How can a small protein grip a surface that mixes greasy side chains with charged ones? The site considered here, on a nucleotidyltransferase domain-containing protein from Azospirillaceae, sets valine, leucine and alanine among arginines and acidic residues. A partner has to cover the nonpolar parts while leaving the charges access to water or to suitable neighbors.

The target sequence, which may represent a single domain, is: MLRPMDARIRPILDELKAGLVELYGDRLDRVILYGSQARGDARPDSDIDVLVVLRGAFDRAAEQRQLARLAVPIELRDRVIISPVLRTVDEIDQHHPFYRNVLRDGMRL

The starting design, a 64-residue minibinder, is: MVYVQIPASYVKYLEGKVKIERTEVDKNKIAYVFFADTETLIDAVAILRLNGLQKIKPRVDENN

Folding the sequences together gives this model.
């Protein structure tokens, strides 16, 4: 099993994904869990790293506020750290090492 | 109250933008920045992310 997901974070990821779908609708291209949680080597205090990819341009300040409004209540309730990275499809450079690693090793939610 | 746990160097991005109830800095230069409610904390988190801080630790203040 190369990508075991901690059973504790699965309900958190399900809630986050559902909130993102409601918030963005058809603008939501994909959500990718990456980092130690996706690799299966997370410690109990590891971040939950997610890449949120949107179609089309967005007002970054407005979207960061909406994303925080979704994620912060979960973080307070479950005492976790959610570290979202918000990008457009056009910003995803498959040749850049970060995106190559996320697209190769991540778990699409 | 609620708070964020952030590097002390990031507190400057919040000053004048959100109402801070108090700030405590530990020996490791970690700031604990306190807000009256979750709405203010959400605004603070958004500001910090816009200024490049990815790891933000929001918490409920269980002692007060």
């Amino acid at each position: 099993m190369l990508r075991p997901m901690d059973a504790r974070i699965r309900p958190i990821l399900d809630e986050l994904k559902a909130g993102l779908v409601e918030l963005y609708g058809d603008r939501l291209d994909r959500v990718i869990l990456y980092g130690s949680q996706a690799r299966g080597d997370a410690r109990p205090d590891s971040d939950i790293d997610v890449l949120v990819v949107l179609r089309g341009a967005f007002d970054r300040a407005a979207e960061q506020r909406q994303l925080a409004r979704l994620a912060v209540p979960i973080e307070l309730r479950d005492r976790v750290i959610i570290s979202p990275v918000l990008r457009t499809v056009d910003e995803i450079d498959q040749h850049h090492p970060f995106y190559r690693n996320v697209l190769r090793d991540g778990m699409r939610l | 109250m609620v708070y964020v746990q952030i590097p002390a160097s990031y507190v400057k991005y919040l000053e004048g933008k959100v109402k801070i109830e108090r700030t405590e800095v530990d020996k490791n230069k970690i700031a604990y920045v306190f807000f009256a409610d979750t709405e203010t904390l959400i605004d603070a988190v958004a500001i910090l992310r816009l200024n490049g801080l990815q790891k933000i630790k929001p918490r409920v203040d269980e002692n007060n």

All structures and outcomes here come from a computational model and remain untested by experiment. Each design places replacements in the template, meaning the best binder so far, and is compared with it.

## Design 1: position 42

Q: Ile42, in the binder's second helix, rests against the target's Ala68, Arg69 and Val72. What does I42T do?

A: It is predicted to be deleterious. Thr42 keeps Ala68 and Arg69 but loses Val72. Threonine is smaller and carries a hydroxyl, which probably suits this largely nonpolar spot less well.

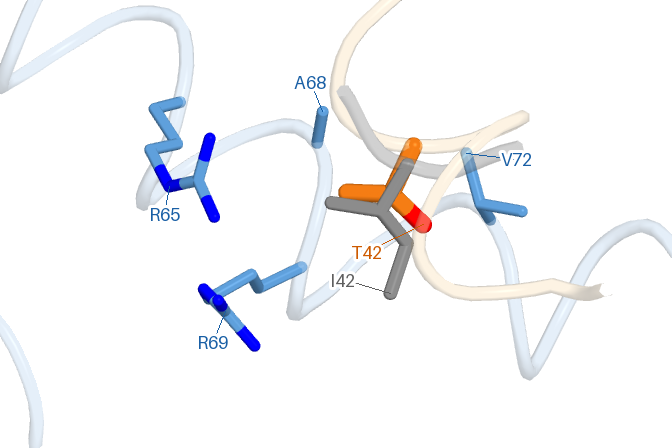
I42T is shown with the old side chain in gray, the new one in orange, and target residues Arg65, Ala68, Arg69 and Val72 in blue. The close-ups each come from a single predicted structure, whose polar contacts are dashed; some don't hold up in repeat predictions, and the text doesn't count them.

## Design 2: positions 10, 38 and 54

Q: The binder's Tyr10, in the first helix, has no steady target contact. Its Thr38, in the second, grazes the target's Leu76, and its loop residue Gln54 brushes Ser83 and Val85. How does Y10W+T38E+Q54R fare?

A: Predicted affinity is higher, and this design becomes the template. Trp10 still makes no steady contact, while Glu38 lies against Leu76 and Arg54 against Val85. The longer side chains may cover these nonpolar residues better, but no single replacement can take the credit.

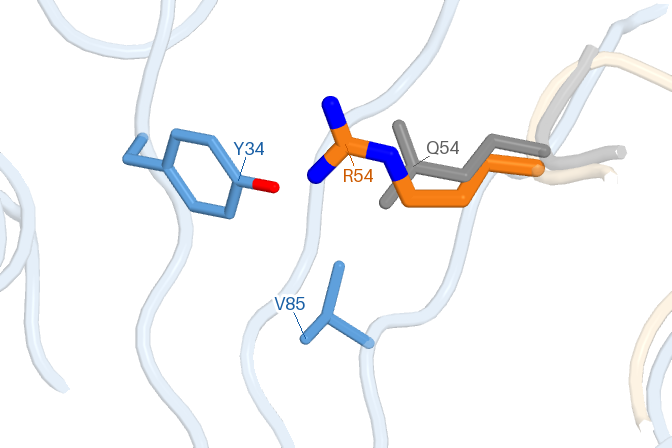
Q54R is shown with target residues Tyr34 and Val85.

## Design 3: position 56

Q: The binder's loop residue Ile56 makes only glancing contact with the target's Glu75 and Ile81. What follows from I56R?

A: A large predicted loss follows, and the template is unchanged. Arg56 forms a salt bridge with Glu75, so the new contact does not explain the result. Isoleucine may support the loop's shape in a way that a long, charged side chain cannot.

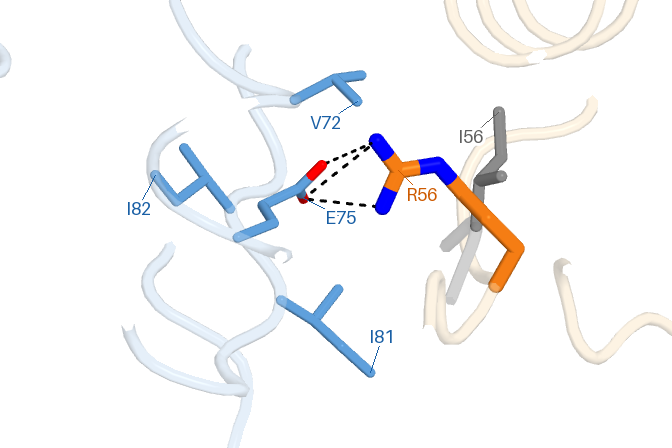
I56R is shown beside the target's Val72, Glu75, Ile81 and Ile82.

## Design 4: positions 46, 56 and 59

Q: In the binder, helical Ala46 sits against the target's Gln64 and Arg65, Ile56 skims Glu75 and Ile81, and Arg59, in the fourth strand, lies near the like charge of Arg79. What about A46V+I56W+R59D?

A: The combination is predicted to destabilize the complex severely. The model finds no reliable placement for the binder, so new contacts cannot be read. Extra bulk at 46 or 56 could outweigh any benefit of reversing the charge at 59, but the effects cannot be separated.

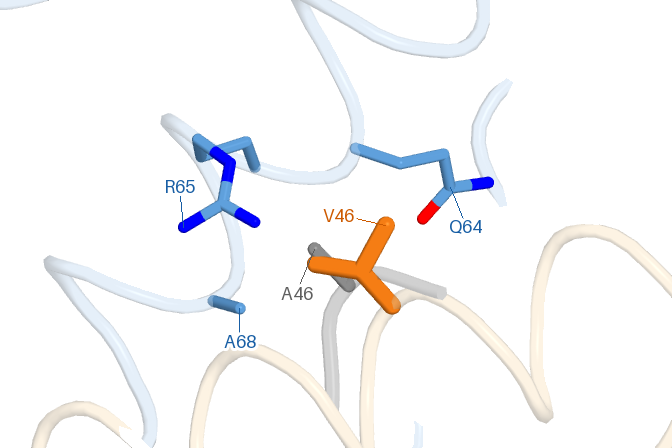
A46V is shown with the target's Gln64, Arg65 and Ala68.

## Design 5: position 43

Q: Asp43, in the binder's second helix, forms a salt bridge with the target's Arg65. What happens with D43N?

A: The replacement is predicted to be neutral, and the template stays. Uncharged Asn43 only brushes Arg65, and the binder's Lys55 no longer lies snugly against the target's Asp47. The bridge at 43 seems to add little, perhaps because water competes for both charges.

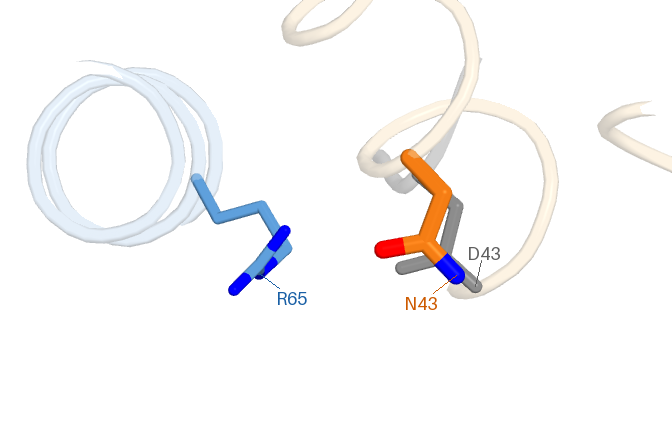
D43N is shown next to the target's Arg65.

## Design 6: position 42

Q: The binder's Ile42 touches the target's Ala68, Arg69 and Val72. How does I42E compare?

A: Predicted affinity is lower. Glu42 keeps these contacts and adds a salt bridge with Arg69, yet is not carried forward. Pulling a carboxylate partly out of water beside Val72 probably costs more than the bridge returns. Like threonine, it brings polarity to a nonpolar patch.

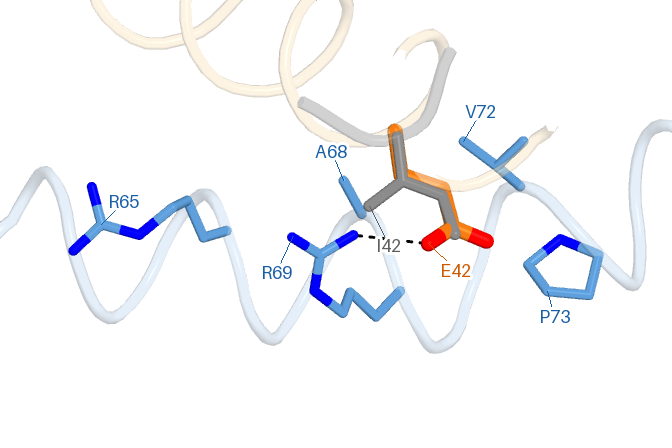
I42E is shown among target residues Arg65, Ala68, Arg69, Val72 and Pro73.

## Design 7: position 43

Q: The binder's Asp43 pairs with the target's Arg65. What is the effect of lengthening it with D43E?

A: Predicted affinity is essentially unchanged, so aspartate stays. Glu43 makes the same salt bridge. The flexible arginine can presumably meet either acid, and the position appears indifferent to both this added length and the earlier loss of charge.

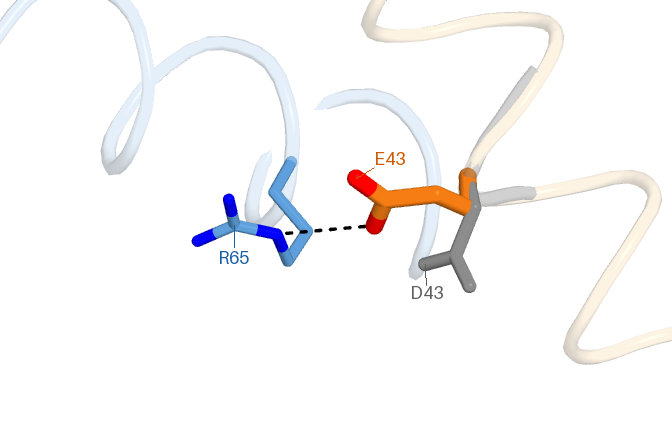
D43E is shown with the target's Arg65.

## Design 8: positions 49, 56 and 59

Q: The binder's Arg49, in the second helix, forms a salt bridge with the target's Glu75, hydrogen-bonds to the Ile82 backbone and leans on Pro84. Its Ile56 grazes Glu75 and Ile81, and its Arg59 lies near Arg79. What does R49E+I56Q+R59Y bring?

A: It is predicted to be strongly deleterious. Glu49 hydrogen-bonds to Gln64 and touches Pro84, Gln56 skims Ile81, and Tyr59 lies against Glu75 and Leu76. The binder's Arg54 gains salt bridges with the target's Asp47 and Asp49, its Lys55 trades Asp47 for Glu75, and its Ala46 loses Gln64. This reshuffling suggests a disturbed loop, though no one replacement can be blamed.

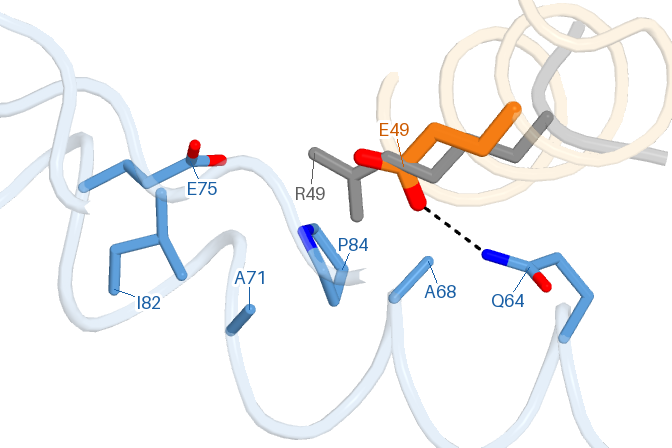
R49E is shown with the target's Gln64, Ala68, Ala71, Glu75, Ile82 and Pro84.

## Design 9: position 49

Q: With the binder's Arg49 reaching the target's Glu75, Ile82 backbone and Pro84, what does R49Q do?

A: It gives a predicted gain and becomes the template. Gln49 gives up Glu75 and Ile82, keeps Pro84, and both rests against and hydrogen-bonds to the target's Gln64. The binder's Lys55 loses its salt bridge with the target's Asp47. A neutral amide may be cheaper to enclose here than a charged group, while still finding a polar partner.

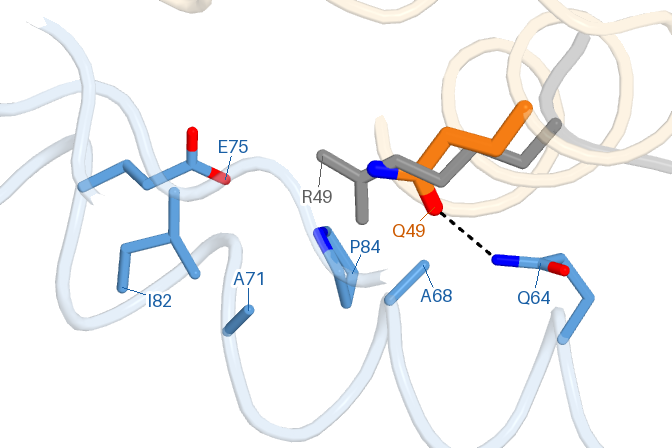
R49Q is shown amid target residues Gln64, Ala68, Ala71, Glu75, Ile82 and Pro84.

## Design 10: position 8

Q: Ala8, in the binder's first helix, makes no lasting contact with the target. What comes of A8V?

A: The predicted effect is neutral, and alanine is retained. Val8 makes no steady contact either, so its extra carbons presumably have no target surface to cover.

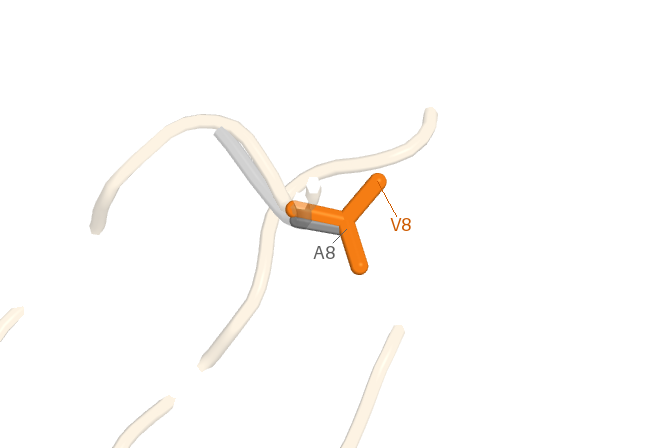
A8V is shown with no target residue close enough to draw.

## Design 11: positions 45, 49 and 50

Q: Along the binder's second helix, Val45 meets the target's Ala68 and Val72, Gln49 engages Gln64 and Pro84, and Leu50 rests on Arg60 and Ala61. How does V45G+Q49E+L50M perform?

A: Predicted affinity is far lower, and the model cannot settle on a bound arrangement. Glycine removes a nonpolar side chain and tends to loosen helices, while glutamate returns a charge to position 49. Either could matter, and methionine's share is unknown.

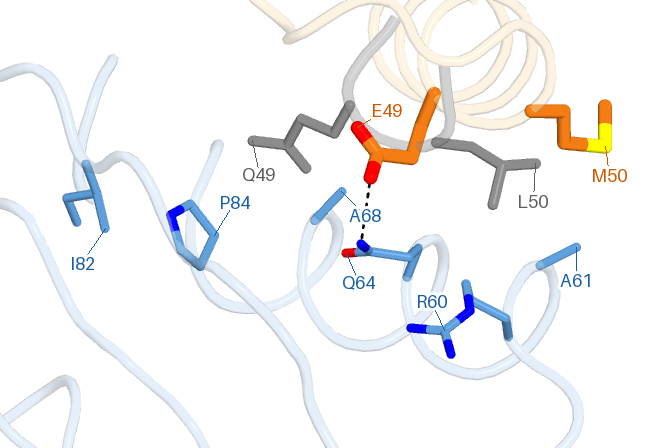
Q49E and L50M are shown with the target's Arg60, Ala61, Gln64, Ala68, Ile82 and Pro84.

## Design 12: position 58

Q: Pro58, in the binder's fourth strand, presses against the target's Glu75. What is the result of P58A?

A: It is predicted to stabilize the complex and joins the template. Ala58 only grazes Glu75 and Leu76, but the binder's neighboring Arg59 gains a hydrogen bond to the backbone of the target's Arg79. Removing proline's rigid ring may let the strand settle into a better position.

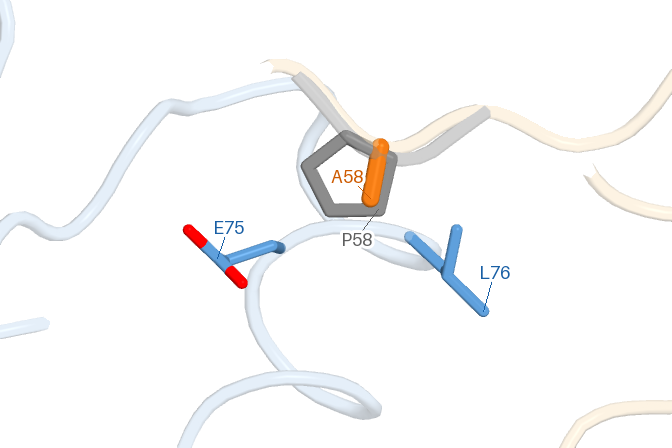
P58A is shown beside the target's Glu75 and Leu76.

## Design 13: position 46

Q: The binder's Ala46 nestles against the target's Gln64 and Arg65. What does A46R change?

A: The predicted loss is large, so alanine stays. Arg46 lies against Arg65, bringing positive charges together, and no longer meets Gln64, which the binder's Leu50 now touches. Crowding and repulsion are both plausible causes. A need for a small residue would also fit the earlier design containing Val46, though that carried other replacements.

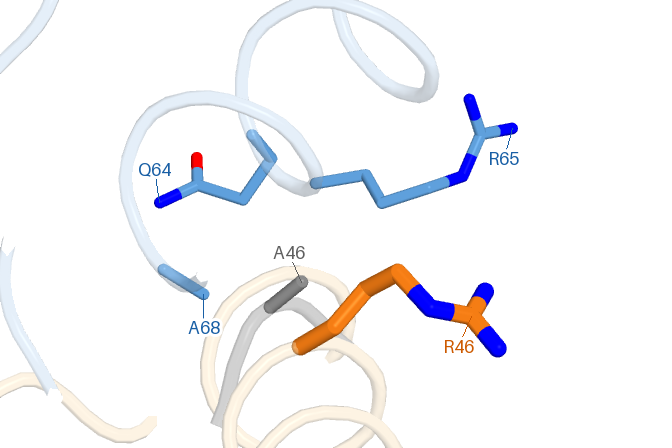
A46R is shown with target residues Gln64, Arg65 and Ala68.

## Design 14: position 41

Q: Leu41, in the binder's second helix, covers the target's Val72 and Leu76. What happens with L41R?

A: The complex is predicted to be much less stable, and leucine is kept. Arg41 retains Leu76 but loses Val72. Elsewhere in the binder, Glu38 loses Leu76, Ile42 loses Val72, and Arg59 loses its hydrogen bond to the target's Arg79 backbone. A charge in this greasy cluster probably unseats its neighbors too.

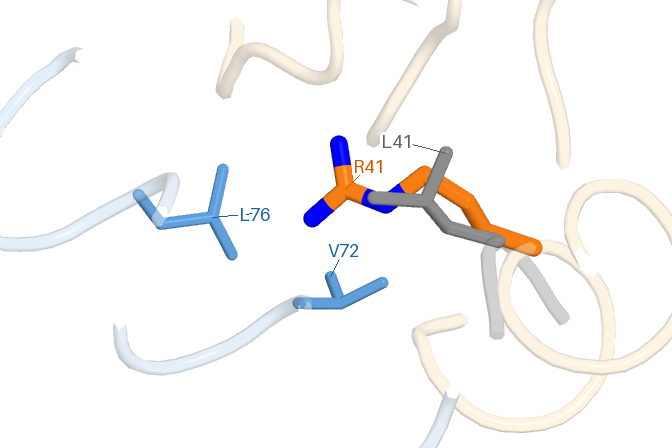
L41R is shown next to the target's Val72 and Leu76.

## Design 15: position 42

Q: The binder's Ile42 spans the target's Ala68, Arg69 and Val72. How does I42V turn out?

A: It is predicted to be neutral, leaving isoleucine in the template. Val42 holds the same contacts, although the binder's Glu39 loses a salt bridge with Arg69. Since valine is about the size of threonine, the predicted losses with threonine and glutamate point to polarity more than size.

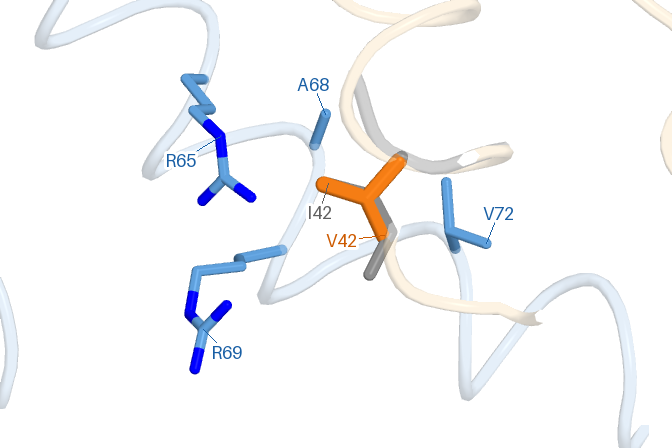
I42V is shown with the target's Arg65, Ala68, Arg69 and Val72.

## Design 16: position 38

Q: The binder's Glu38 lies along the target's Leu76. What does reversing its charge with E38R do?

A: No appreciable gain or loss is predicted, and glutamate remains. Arg38 also rests on Leu76. The contact likely depends on the carbon stem that both side chains share, with the charged tip left in water.

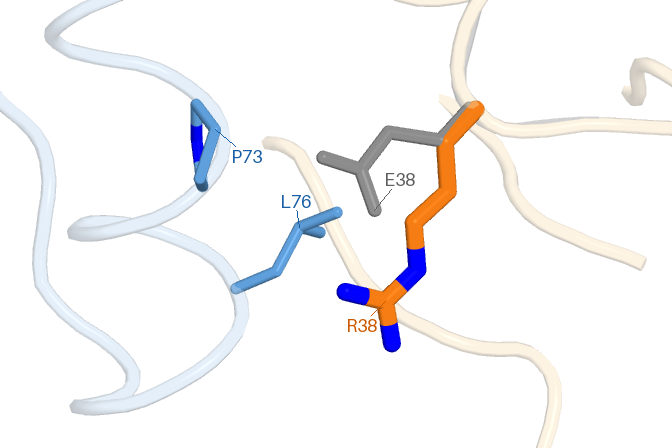
E38R is shown near the target's Pro73 and Leu76.

## Design 17: positions 38, 43 and 55

Q: In the binder, Glu38 touches the target's Leu76, Asp43 pairs with Arg65, and loop residue Lys55 leans on Ile81. What about E38V+D43G+K55R?

A: Predicted affinity stays about level, and the template stands. Val38 keeps Leu76, Gly43 only skims Arg65, and Arg55 keeps Ile81 while adding a close contact and salt bridge with the target's Asp47. This fits the tolerance already seen at 38 and 43, although opposing effects could be canceling.

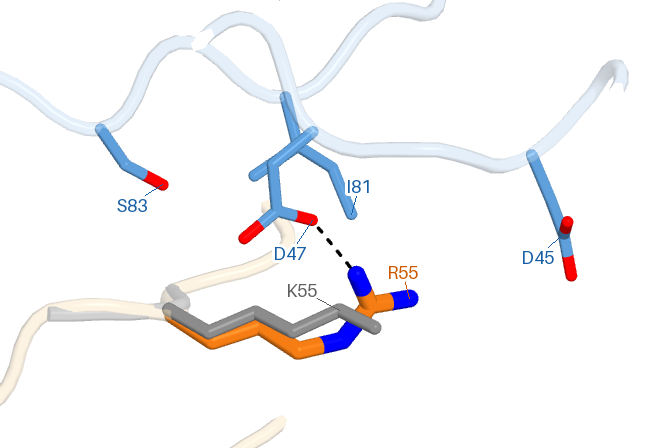
K55R is shown with target residues Asp45, Asp47, Ile81 and Ser83.

## What this target wants

The best design overall is design 12, which carries Y10W+T38E+R49Q+Q54R+P58A. Its predicted affinity is far higher than that of the starting design, and its interface is modelled with confidence.

Its sequence is: MVYVQIPASWVKYLEGKVKIERTEVDKNKIAYVFFADEETLIDAVAILQLNGLRKIKARVDENN

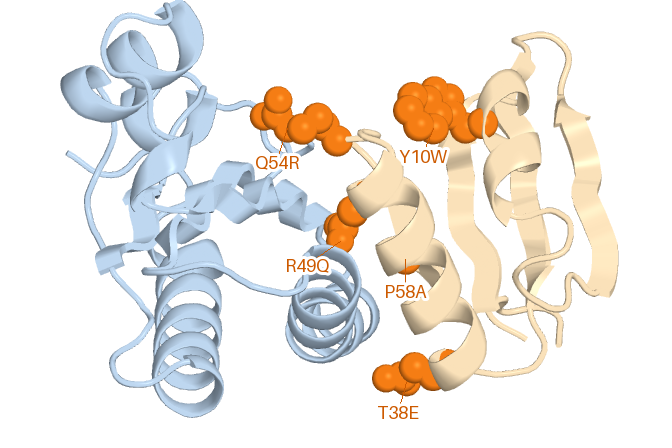
The whole final complex is shown with the target in pale blue, the binder in pale orange, and side chains that differ from the start as orange spheres.

The predictions favor a nonpolar face on the binder's second helix, laid over the target's Ala68, Val72 and Leu76. That means leucine at 41 and isoleucine or valine at 42, with Val45 alongside, although 45 is varied only in combination. Further along, they favor small Ala46 against the target's Gln64 and Arg65, and neutral Gln49 meeting Gln64 and Pro84.

Beyond the helix, the predictions favor keeping Ile56 despite its light contacts, and alanine over proline at 58, where the neighboring Arg59 can then reach the target's Arg79 backbone. In the final model the binder's Arg54 covers the target's Val85 and hydrogen-bonds to Tyr34 and, through its backbone, to Ser83, but its own contribution is never isolated. Binder positions 38 and 43 accept varied side chains.

The predictions disfavor polar residues at 42 and arginine at 41, 46 or 56. They also caution against choosing a replacement for its salt bridge alone: the designs that add one at 42 or 56 have lower predicted affinity, while the one that trades it for a neutral hydrogen bond at 49 is predicted to be beneficial.